Mutating a minibinder against the sulfur carrier protein ThiS

The target was the sulfur carrier protein ThiS from Actinomycetota.

Target sequence: MRVVLNGDDTQFDDGATVRNVIDALALPAEGRGVAVAVDAEVVPRGQWESTILQEGARVEVLRAIQGG

Starting binder sequence: SAIRRALKAKGAIIAYLLVEQGVSIDAGIDLAREVKNPRRRKHVAGFALMQLEKERERLAGDPEMVRRISSFMDQLQERLGVSLEEFKAWLRAQ

Predicted structure:
């Protein structure tokens, strides 16, 4: 299936979840400051494993670097 | 458009990080500044402001959070040179 991840066409297995997309980004150990939106709607962390992506879903992921 | 939706998503994420994850306003500003095009950066801030306005209403029963959100909104407008009301007017004209 095709996912538009941070503006890039990316391939995932059919039935991919938000968790699968987050894991593919190789972000540092799970912590504060990572958030994701699917089609411009934020998906809370507790819903990452249960949120199944549709073909052509637009996923934006940002990680805030805590300064101080 | 695809670009507008991406900017909306980034704005919504910044608002979520500020409100739900306790990210500092400086970190939120830095995220907006990763968008190098000045007009698109202001649109990200505008969408973040709209989301923060919604969060402030949702959390109206928590006066401390209302004050924090209002401060985030003031700083986004001042530091990124965007007005929530002007942005909303611009969206209506689209």
């Amino acid at each position: 299936m095709r996912v538009v991840l941070n503006g890039d066409d990316t391939q995932f297995d059919d039935g991919a979840t938000v968790r699968n997309v987050i894991d593919a980004l190789a972000l540092p150990a799970e912590g504060r400051g990572v958030a994701v939106a699917v089609d411009a709607e934020v998906v809370p962390r507790g819903q990452w494993e249960s949120t199944i992506l549709q073909e052509g879903a637009r996923v934006e992921v940002l990680r805030a670097i805590q300064g101080g | 458009s695809a670009i507008r939706r991406a900017l909306k998503a980034k704005g919504a994420i910044i608002a979520y990080l500020l409100v739900e994850q306790g990210v500092s306003i400086d970190a939120g500003i830095d995220l907006a500044r990763e968008v190098k095009n000045p007009r698109r950066r202001k649109h990200v801030a505008g969408f973040a402001l709209m989301q923060l306005e919604k969060e402030r209403e949702r959390l109206a029963g928590d006066p401390e959070m209302v004050r924090r959100i209002s401060s985030f909104m003031d700083q986004l407008q001042e530091r990124l040179g965007v007005s929530l009301e002007e942005f909303k007017a611009w969206l209506r004209a689209q």

Nothing was measured in an assay; all structures and effects on binding were predicted by a model.

The first variant carried the binder mutations p.Ala12Val, p.Leu17Phe and p.Leu31Thr. In the binder's first helix, Ala12 had grazed target Ala40 and Val42, and Leu17 had rested on target Gly33 and Ala35; in its second, Leu31 had met target Ala64. Binding was expected to decrease relative to the start. Phe17 reached additional target residues and Thr31 hydrogen-bonded to the backbone of target Ile65, but binder Gln21 lost its hydrogen bond to target Val34, a cost that may have outweighed those gains.

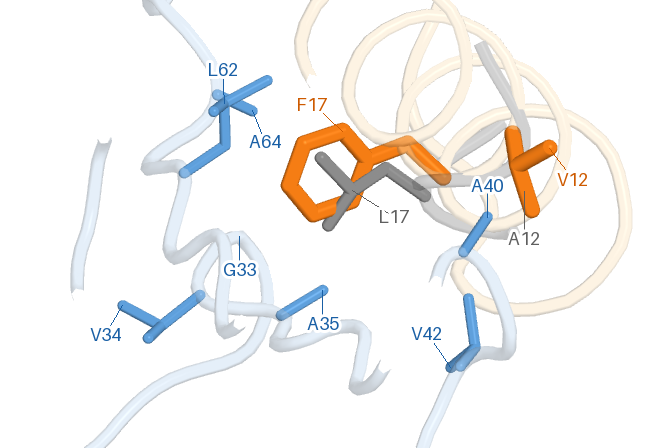
Mutations p.Leu17Phe and p.Ala12Val, with old side chains gray, new ones orange and target residues, including Gly33, Ala35 and Val42, blue. Only one of the repeated predictions is pictured each time, with dashes for its possible hydrogen bonds; the text goes by what most predictions agree on, which may be fewer bonds.

Again from the start, p.Ala2Val, p.Ala6Gly and p.Ala9Ser altered the first helix. Ala2 had brushed target Arg58, Ala6 had brushed target Glu60, and Ala9 had sat against target Ala40 and Glu60. Predicted binding was much lower. Val2 met target Arg58 and Ser9 hydrogen-bonded to the backbone of target Ala40, but serine may have crowded a close approach, or Gly6 loosened the helix.

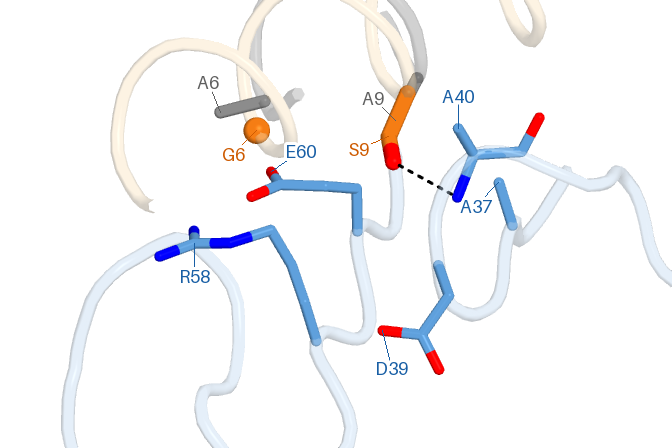
Mutations p.Ala9Ser and p.Ala6Gly with target Ala40, Arg58 and Glu60.

Next came p.Ala2Asp, near target Arg58, with p.Ile13Tyr and p.Tyr16Phe. Binder Ile13 had spanned target Ala35, Val36, Ala37, Glu60 and Leu62, while Tyr16 had covered target Ala35 and Val42. The modelled effect on binding was strongly negative. The binder could not be placed reliably, perhaps because tyrosine at 13 was too bulky to face the target's strands.

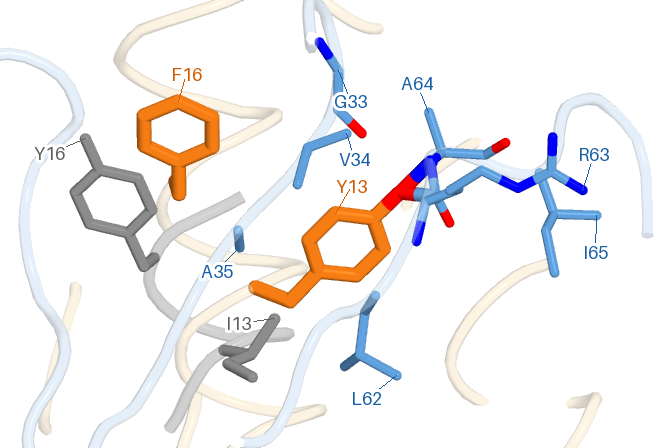
Mutations p.Ile13Tyr and p.Tyr16Phe with target Ala35 and Leu62.

Mutations p.Tyr16Arg, p.Leu17Ala and p.Leu31Ile replaced side chains that together covered target Gly33, Ala35, Val42 and Ala64. Of the two designs, the start was predicted to be much the better binder. No dependable arrangement emerged; adding charge and removing hydrophobic surface probably suited this nonpolar patch poorly.

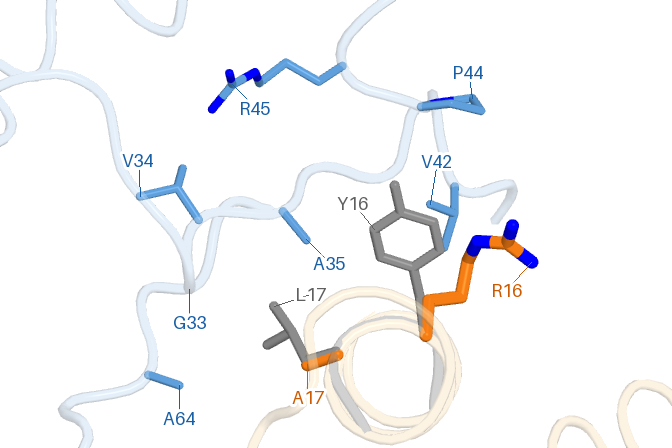
Mutations p.Tyr16Arg and p.Leu17Ala, overlaid on the earlier pose, with target Ala35 and Val42.

Another variant combined p.Ala9Phe, facing target Ala40 and Glu60, p.Tyr16Met, over target Ala35 and Val42, and p.Val23Tyr, where a loop valine had touched target Ala64. These presumably made the binder far inferior to the start. Its position was uncertain, and a ring at 9 may simply not have fitted.

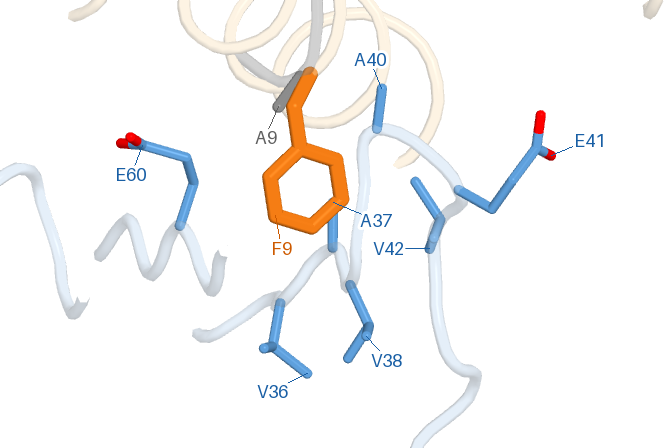
Mutation p.Ala9Phe, overlaid on the earlier pose, with target Ala37, Ala40 and Glu60.

Mutations p.Lys8Arg, p.Ala12Phe and p.Tyr16Leu ran along one helical face, where Lys8 had leaned on target Ala40, Ala12 had grazed it, and Tyr16 had met target Val42. They appeared highly detrimental to predicted binding. With no reliable complex to inspect, loss of the tyrosine ring was only one possible cause.

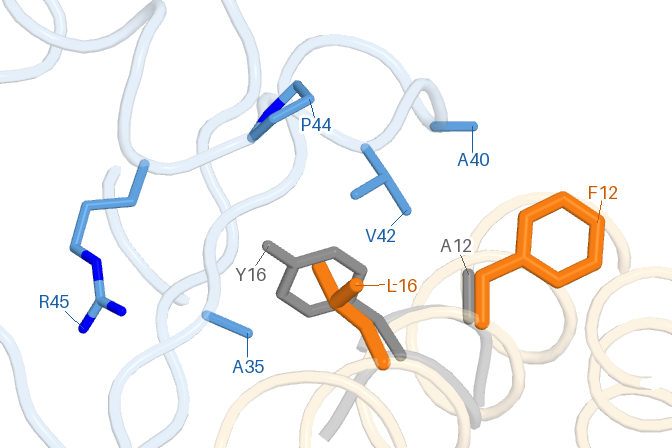
Mutations p.Tyr16Leu and p.Ala12Phe with target Ala35, Ala40 and Val42.

With p.Ala12Leu, p.Ile14Glu and p.Leu31Phe, the old residues had respectively skimmed target Val42, skimmed target Leu62 and rested on target Ala64. Binding was expected to fall steeply. The contacts were unresolved, though a carboxylate beside the hydrophobic target Leu62 was a plausible liability.

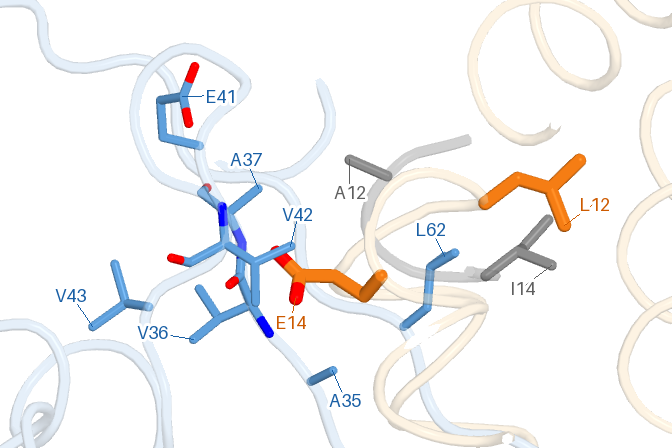
Mutations p.Ile14Glu and p.Ala12Leu, overlaid on the earlier pose, with target Val42 and Leu62.

Mutations p.Ala2Pro, p.Ala9Gly and p.Ile13Ala changed the alanine near target Arg58, the alanine against target Ala40 and Glu60, and the isoleucine spread across the target's strands. Predicted binding was higher, and this became the best design so far. Pro2 rested on target Arg58, Gly9 only grazed target Ala37 and Ala40, and Ala13 kept just target Leu62. Meanwhile, binder Ile14 replaced Lys10 against target Leu62, Lys10 settled against target Glu60, and Leu17 gained target Val34. Smaller residues may have let the helix seat more snugly, although no mutation was tested alone.

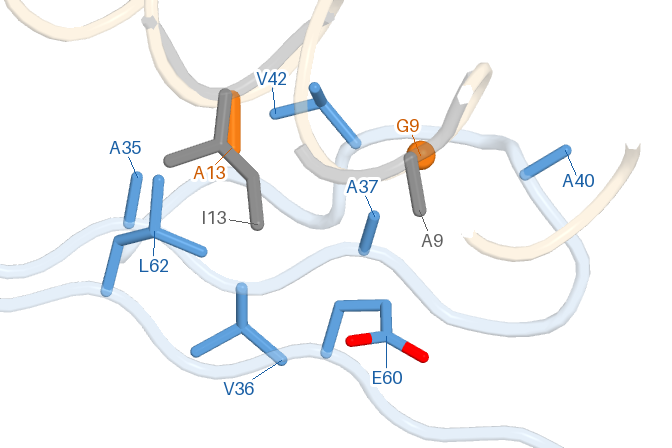
Mutations p.Ile13Ala and p.Ala9Gly with target Ala37, Ala40 and Leu62.

On this new background came p.Lys10Arg, p.Tyr16Arg and p.Val23Lys. Lys10 had formed a salt bridge with target Glu60, Tyr16 had covered target Ala35, Val42 and Pro44, and Val23 had met target Ala64. The computed effect was strongly negative. No trustworthy placement resulted, possibly because charges now faced nonpolar surfaces.

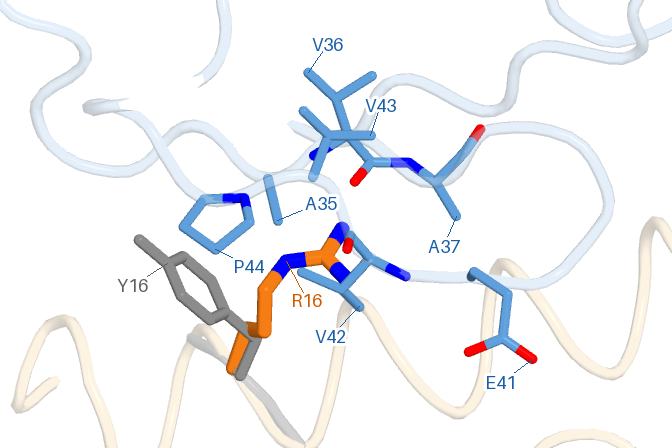
Mutation p.Tyr16Arg, overlaid on the earlier pose, with target Ala35, Val42 and Pro44.

Before p.Gly9Glu, p.Ile14Leu and p.Leu17Ser, Gly9 had lain near target Ala37 and Ala40, Ile14 on target Leu62, and Leu17 across target Gly33 to Ala35. The best design so far was predicted to bind far better than this variant. The new interface was undefined; crowding at 9 and lost hydrophobic contact at 17 were both plausible.

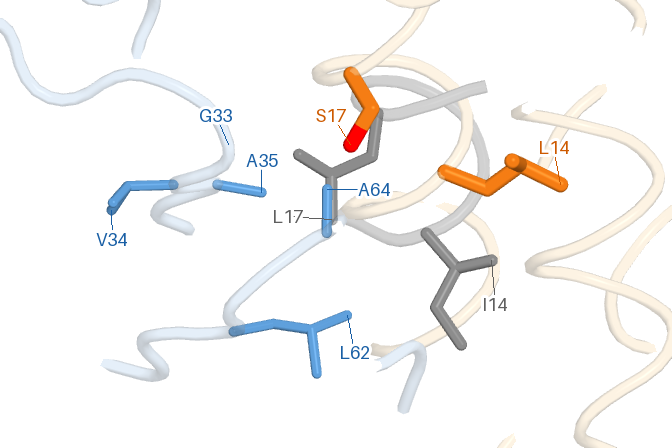
Mutations p.Leu17Ser and p.Ile14Leu with target Val34, Ala35 and Leu62.

Mutations p.Ala6Met, p.Ile14Phe and p.Leu31Phe enlarged an alanine near target Glu60, an isoleucine on target Leu62, and a leucine on target Leu62 and Ala64. The modelled binder was far inferior to the best design so far. Met6 reached target Glu60, but Phe14 scarcely met target Leu62 and Phe31 shifted to target Arg63, suggesting that the rings disrupted a close aliphatic fit.

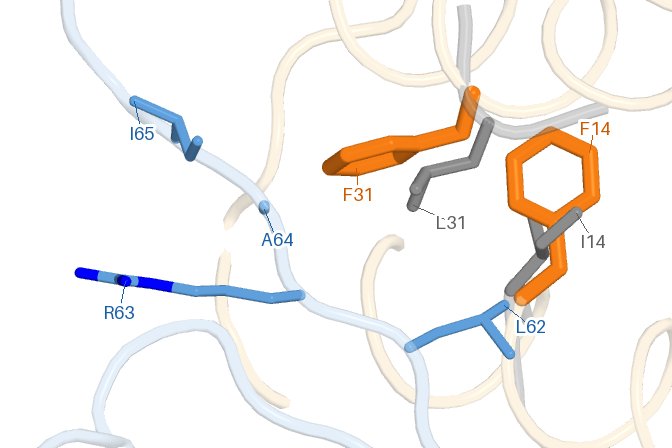
Mutations p.Leu31Phe and p.Ile14Phe with target Leu62, Arg63 and Ala64.

Then p.Ala6Lys, p.Gly9Leu and p.Leu17Gln changed light contacts with target Glu60 and Ala40 and firmer ones with target Gly33 to Ala35. They appeared very detrimental to computed binding. No clear docking emerged, and bulk at 9 or polarity at 17 may again have been responsible.

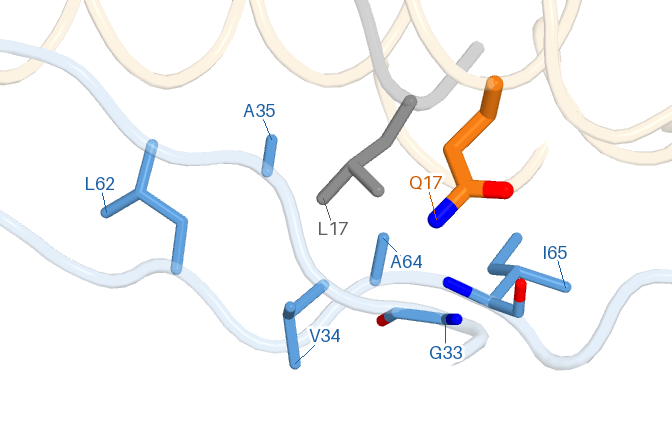
Mutation p.Leu17Gln with target Gly33, Val34 and Ala35.

Mutations p.Lys10Tyr, p.Leu17His and p.Leu31Phe replaced the lysine paired with target Glu60 and the leucines on target Gly33 to Ala35 and on target Leu62 and Ala64. Binding was expected to decrease greatly. The geometry was uncertain, but tyrosine could not preserve the salt bridge, which may have contributed.

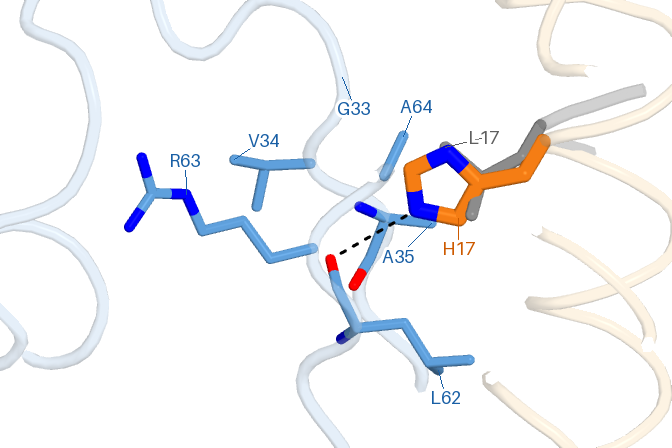
Mutation p.Leu17His with target Gly33, Ala35 and Leu62.

Next were p.Ala6Leu, p.Gln21Ser and p.Ala27Met. Ala6 had grazed target Glu60, Gln21 had hydrogen-bonded to the backbone of target Gly33, and second-helix Ala27 had brushed target Ala64 and Gln66. Predicted binding was much lower. Leu6 met target Glu60 and Met27 lay along target Ala64 to Gln66, but Ser21 held no lasting contact and binder Leu31 lost its packing. Serine was probably too short, and methionine may have displaced that leucine.

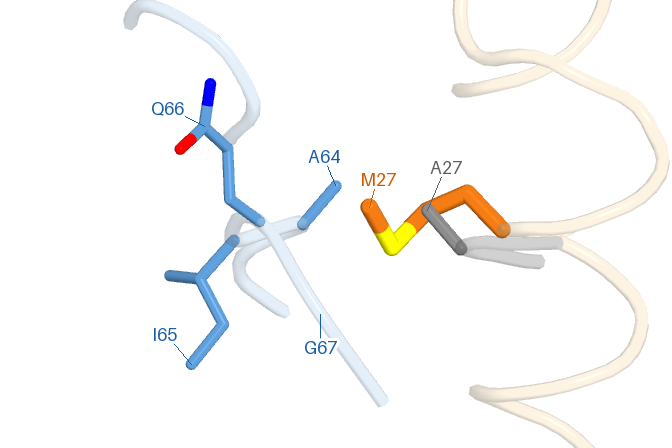
Mutation p.Ala27Met with target Ala64, Ile65 and Gln66.

With p.Arg5Lys, p.Leu17Glu and p.Gln21Met, the old residues had respectively touched target Asp39, covered target Gly33 to Ala35 and bonded to the target backbone. The predicted effect was strongly negative. The binder had no assured position; burying a charge at 17 or losing the amide at 21 could have been costly.

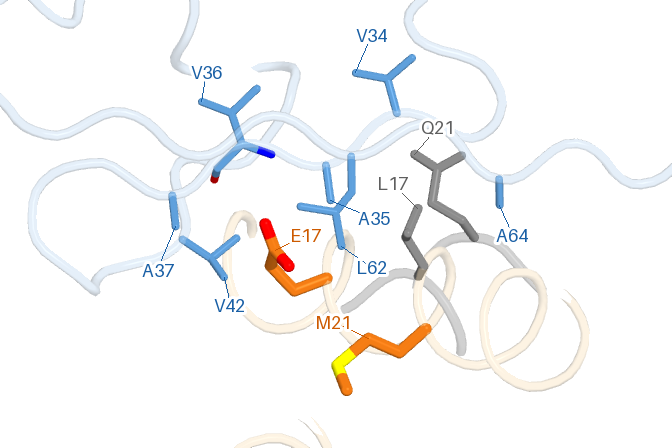
Mutations p.Leu17Glu and p.Gln21Met, overlaid on the earlier pose, with target Val34 and Ala35.

Mutations p.Pro2Gln, p.Val23Trp and p.Ala27His changed the proline on target Arg58, the valine on target Ala64 and the alanine near target Ala64 and Gln66. The better predicted binder, by a wide margin, was the best design so far. The variant's contacts could not be established, though two rings may have overfilled the space around target Ala64.

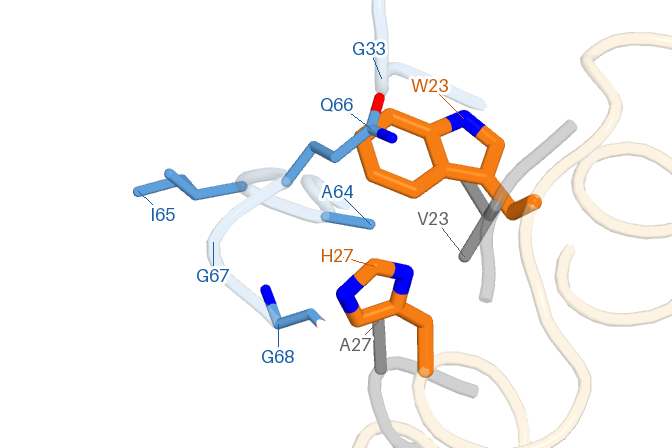
Mutations p.Val23Trp and p.Ala27His with target Ala64 and Gln66.

Before p.Ala6Arg, p.Ala12Met and p.Tyr16Trp, the alanines had skimmed target Glu60, Ala40 and Val42, and the tyrosine had covered target Ala35, Val42 and Pro44. In the prediction, these made the binder far inferior. Yet Arg6 gained a salt bridge with target Glu60, Met12 remained peripheral, and Trp16 kept the tyrosine's partners, so the contacts did not explain the result.

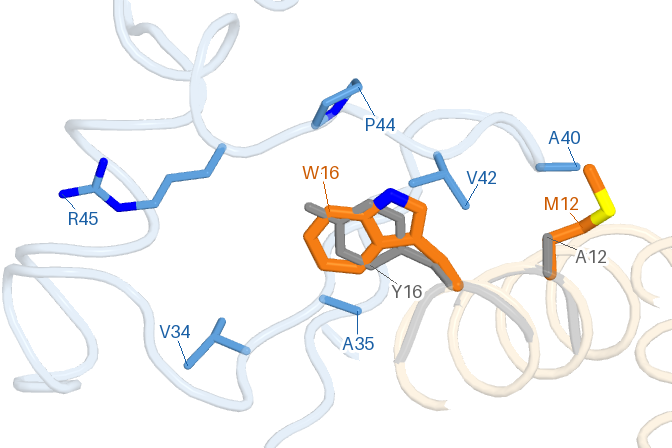
Mutations p.Tyr16Trp and p.Ala12Met with target Ala35, Val42 and Pro44.

Mutations p.Ala6Ser, p.Ala12Lys and p.Ser24Pro altered residues in only glancing contact: Ala6 with target Glu60, Ala12 with target Ala40 and Val42, and loop Ser24 with target Gln66. They appeared beneficial to predicted binding and were carried forward. Ser6 hydrogen-bonded to target Glu60, Lys12 bonded to the backbone of target Ala40 and formed a salt bridge with target Glu41, and Pro24 rested on target Gln66. Lysine plausibly suited this acidic edge better than the hydrophobic residues tried at 12, but the credit could not be divided.

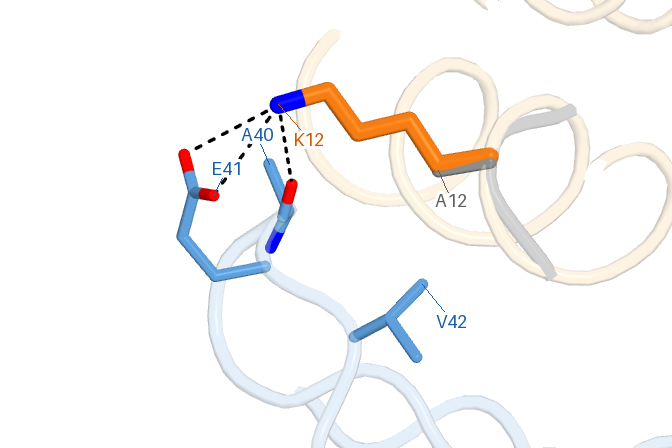
Mutation p.Ala12Lys with target Ala40, Glu41 and Val42.

From that design, p.Ala13Ile, p.Val23Ser and p.Pro24Ser replaced residues resting on target Leu62, Ala64 and Gln66, respectively. Binding was expected to decrease sharply. Both serines made only faint contact. Ile13 regained its broad footprint, but binder Ile14 lost target Leu62 and Leu17 lost target Gly33 and Val34. Isoleucine may have propped its neighbours away, although the weakened loop contacts could also have mattered.

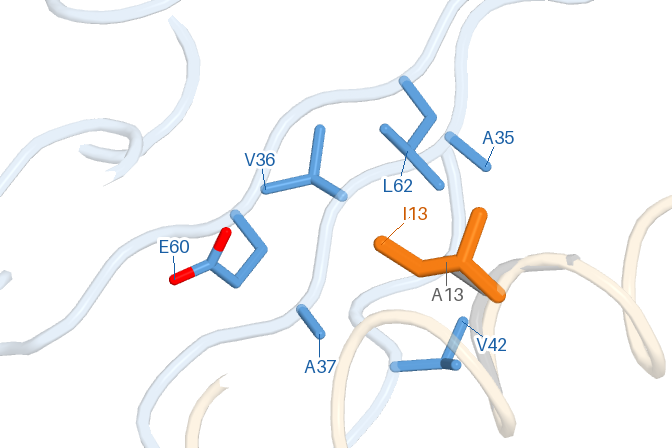
Mutation p.Ala13Ile with target Ala35, Ala37, Glu60 and Leu62.

The best design overall, predicted to bind better than the start, carried p.Ala2Pro, p.Ala6Ser, p.Ala9Gly, p.Ala12Lys, p.Ile13Ala and p.Ser24Pro. Its interface was modelled with confidence.

Final binder sequence: SPIRRSLKGKGKAIAYLLVEQGVPIDAGIDLAREVKNPRRRKHVAGFALMQLEKERERLAGDPEMVRRISSFMDQLQERLGVSLEEFKAWLRAQ

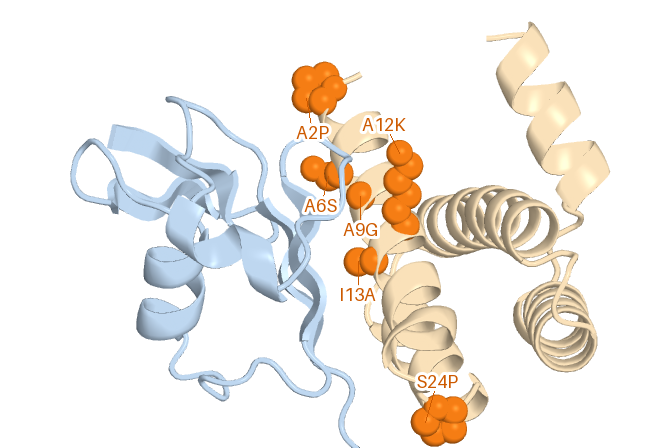
The final complex, with the target pale blue, the binder pale orange and side chains that differ from the start as orange spheres.

The predictions favored a binder helix with very small residues, Gly9 and Ala13, facing the target's strands. Around them, nonpolar packing carried the interface: Ile14 and Leu31 on target Leu62, Tyr16 on target Ala35 and Val42, Leu17 on target Gly33 to Ala35, and Val23 on target Ala64, with Pro2 and Pro24 at the margins. The favored polar residues each had a partner: Ser6 and Lys10 with target Glu60, Lys12 with target Glu41, and Gln21 with the target backbone at Gly33 and Val34. Because mutations always came in groups, the warnings remained tentative, but the predictions disfavored bulk at binder positions 9, 13 and 27, hydrophobic replacements at 12, rings at 14 and 31, and every substitution tried for Lys10, Tyr16, Leu17, Gln21 or Val23.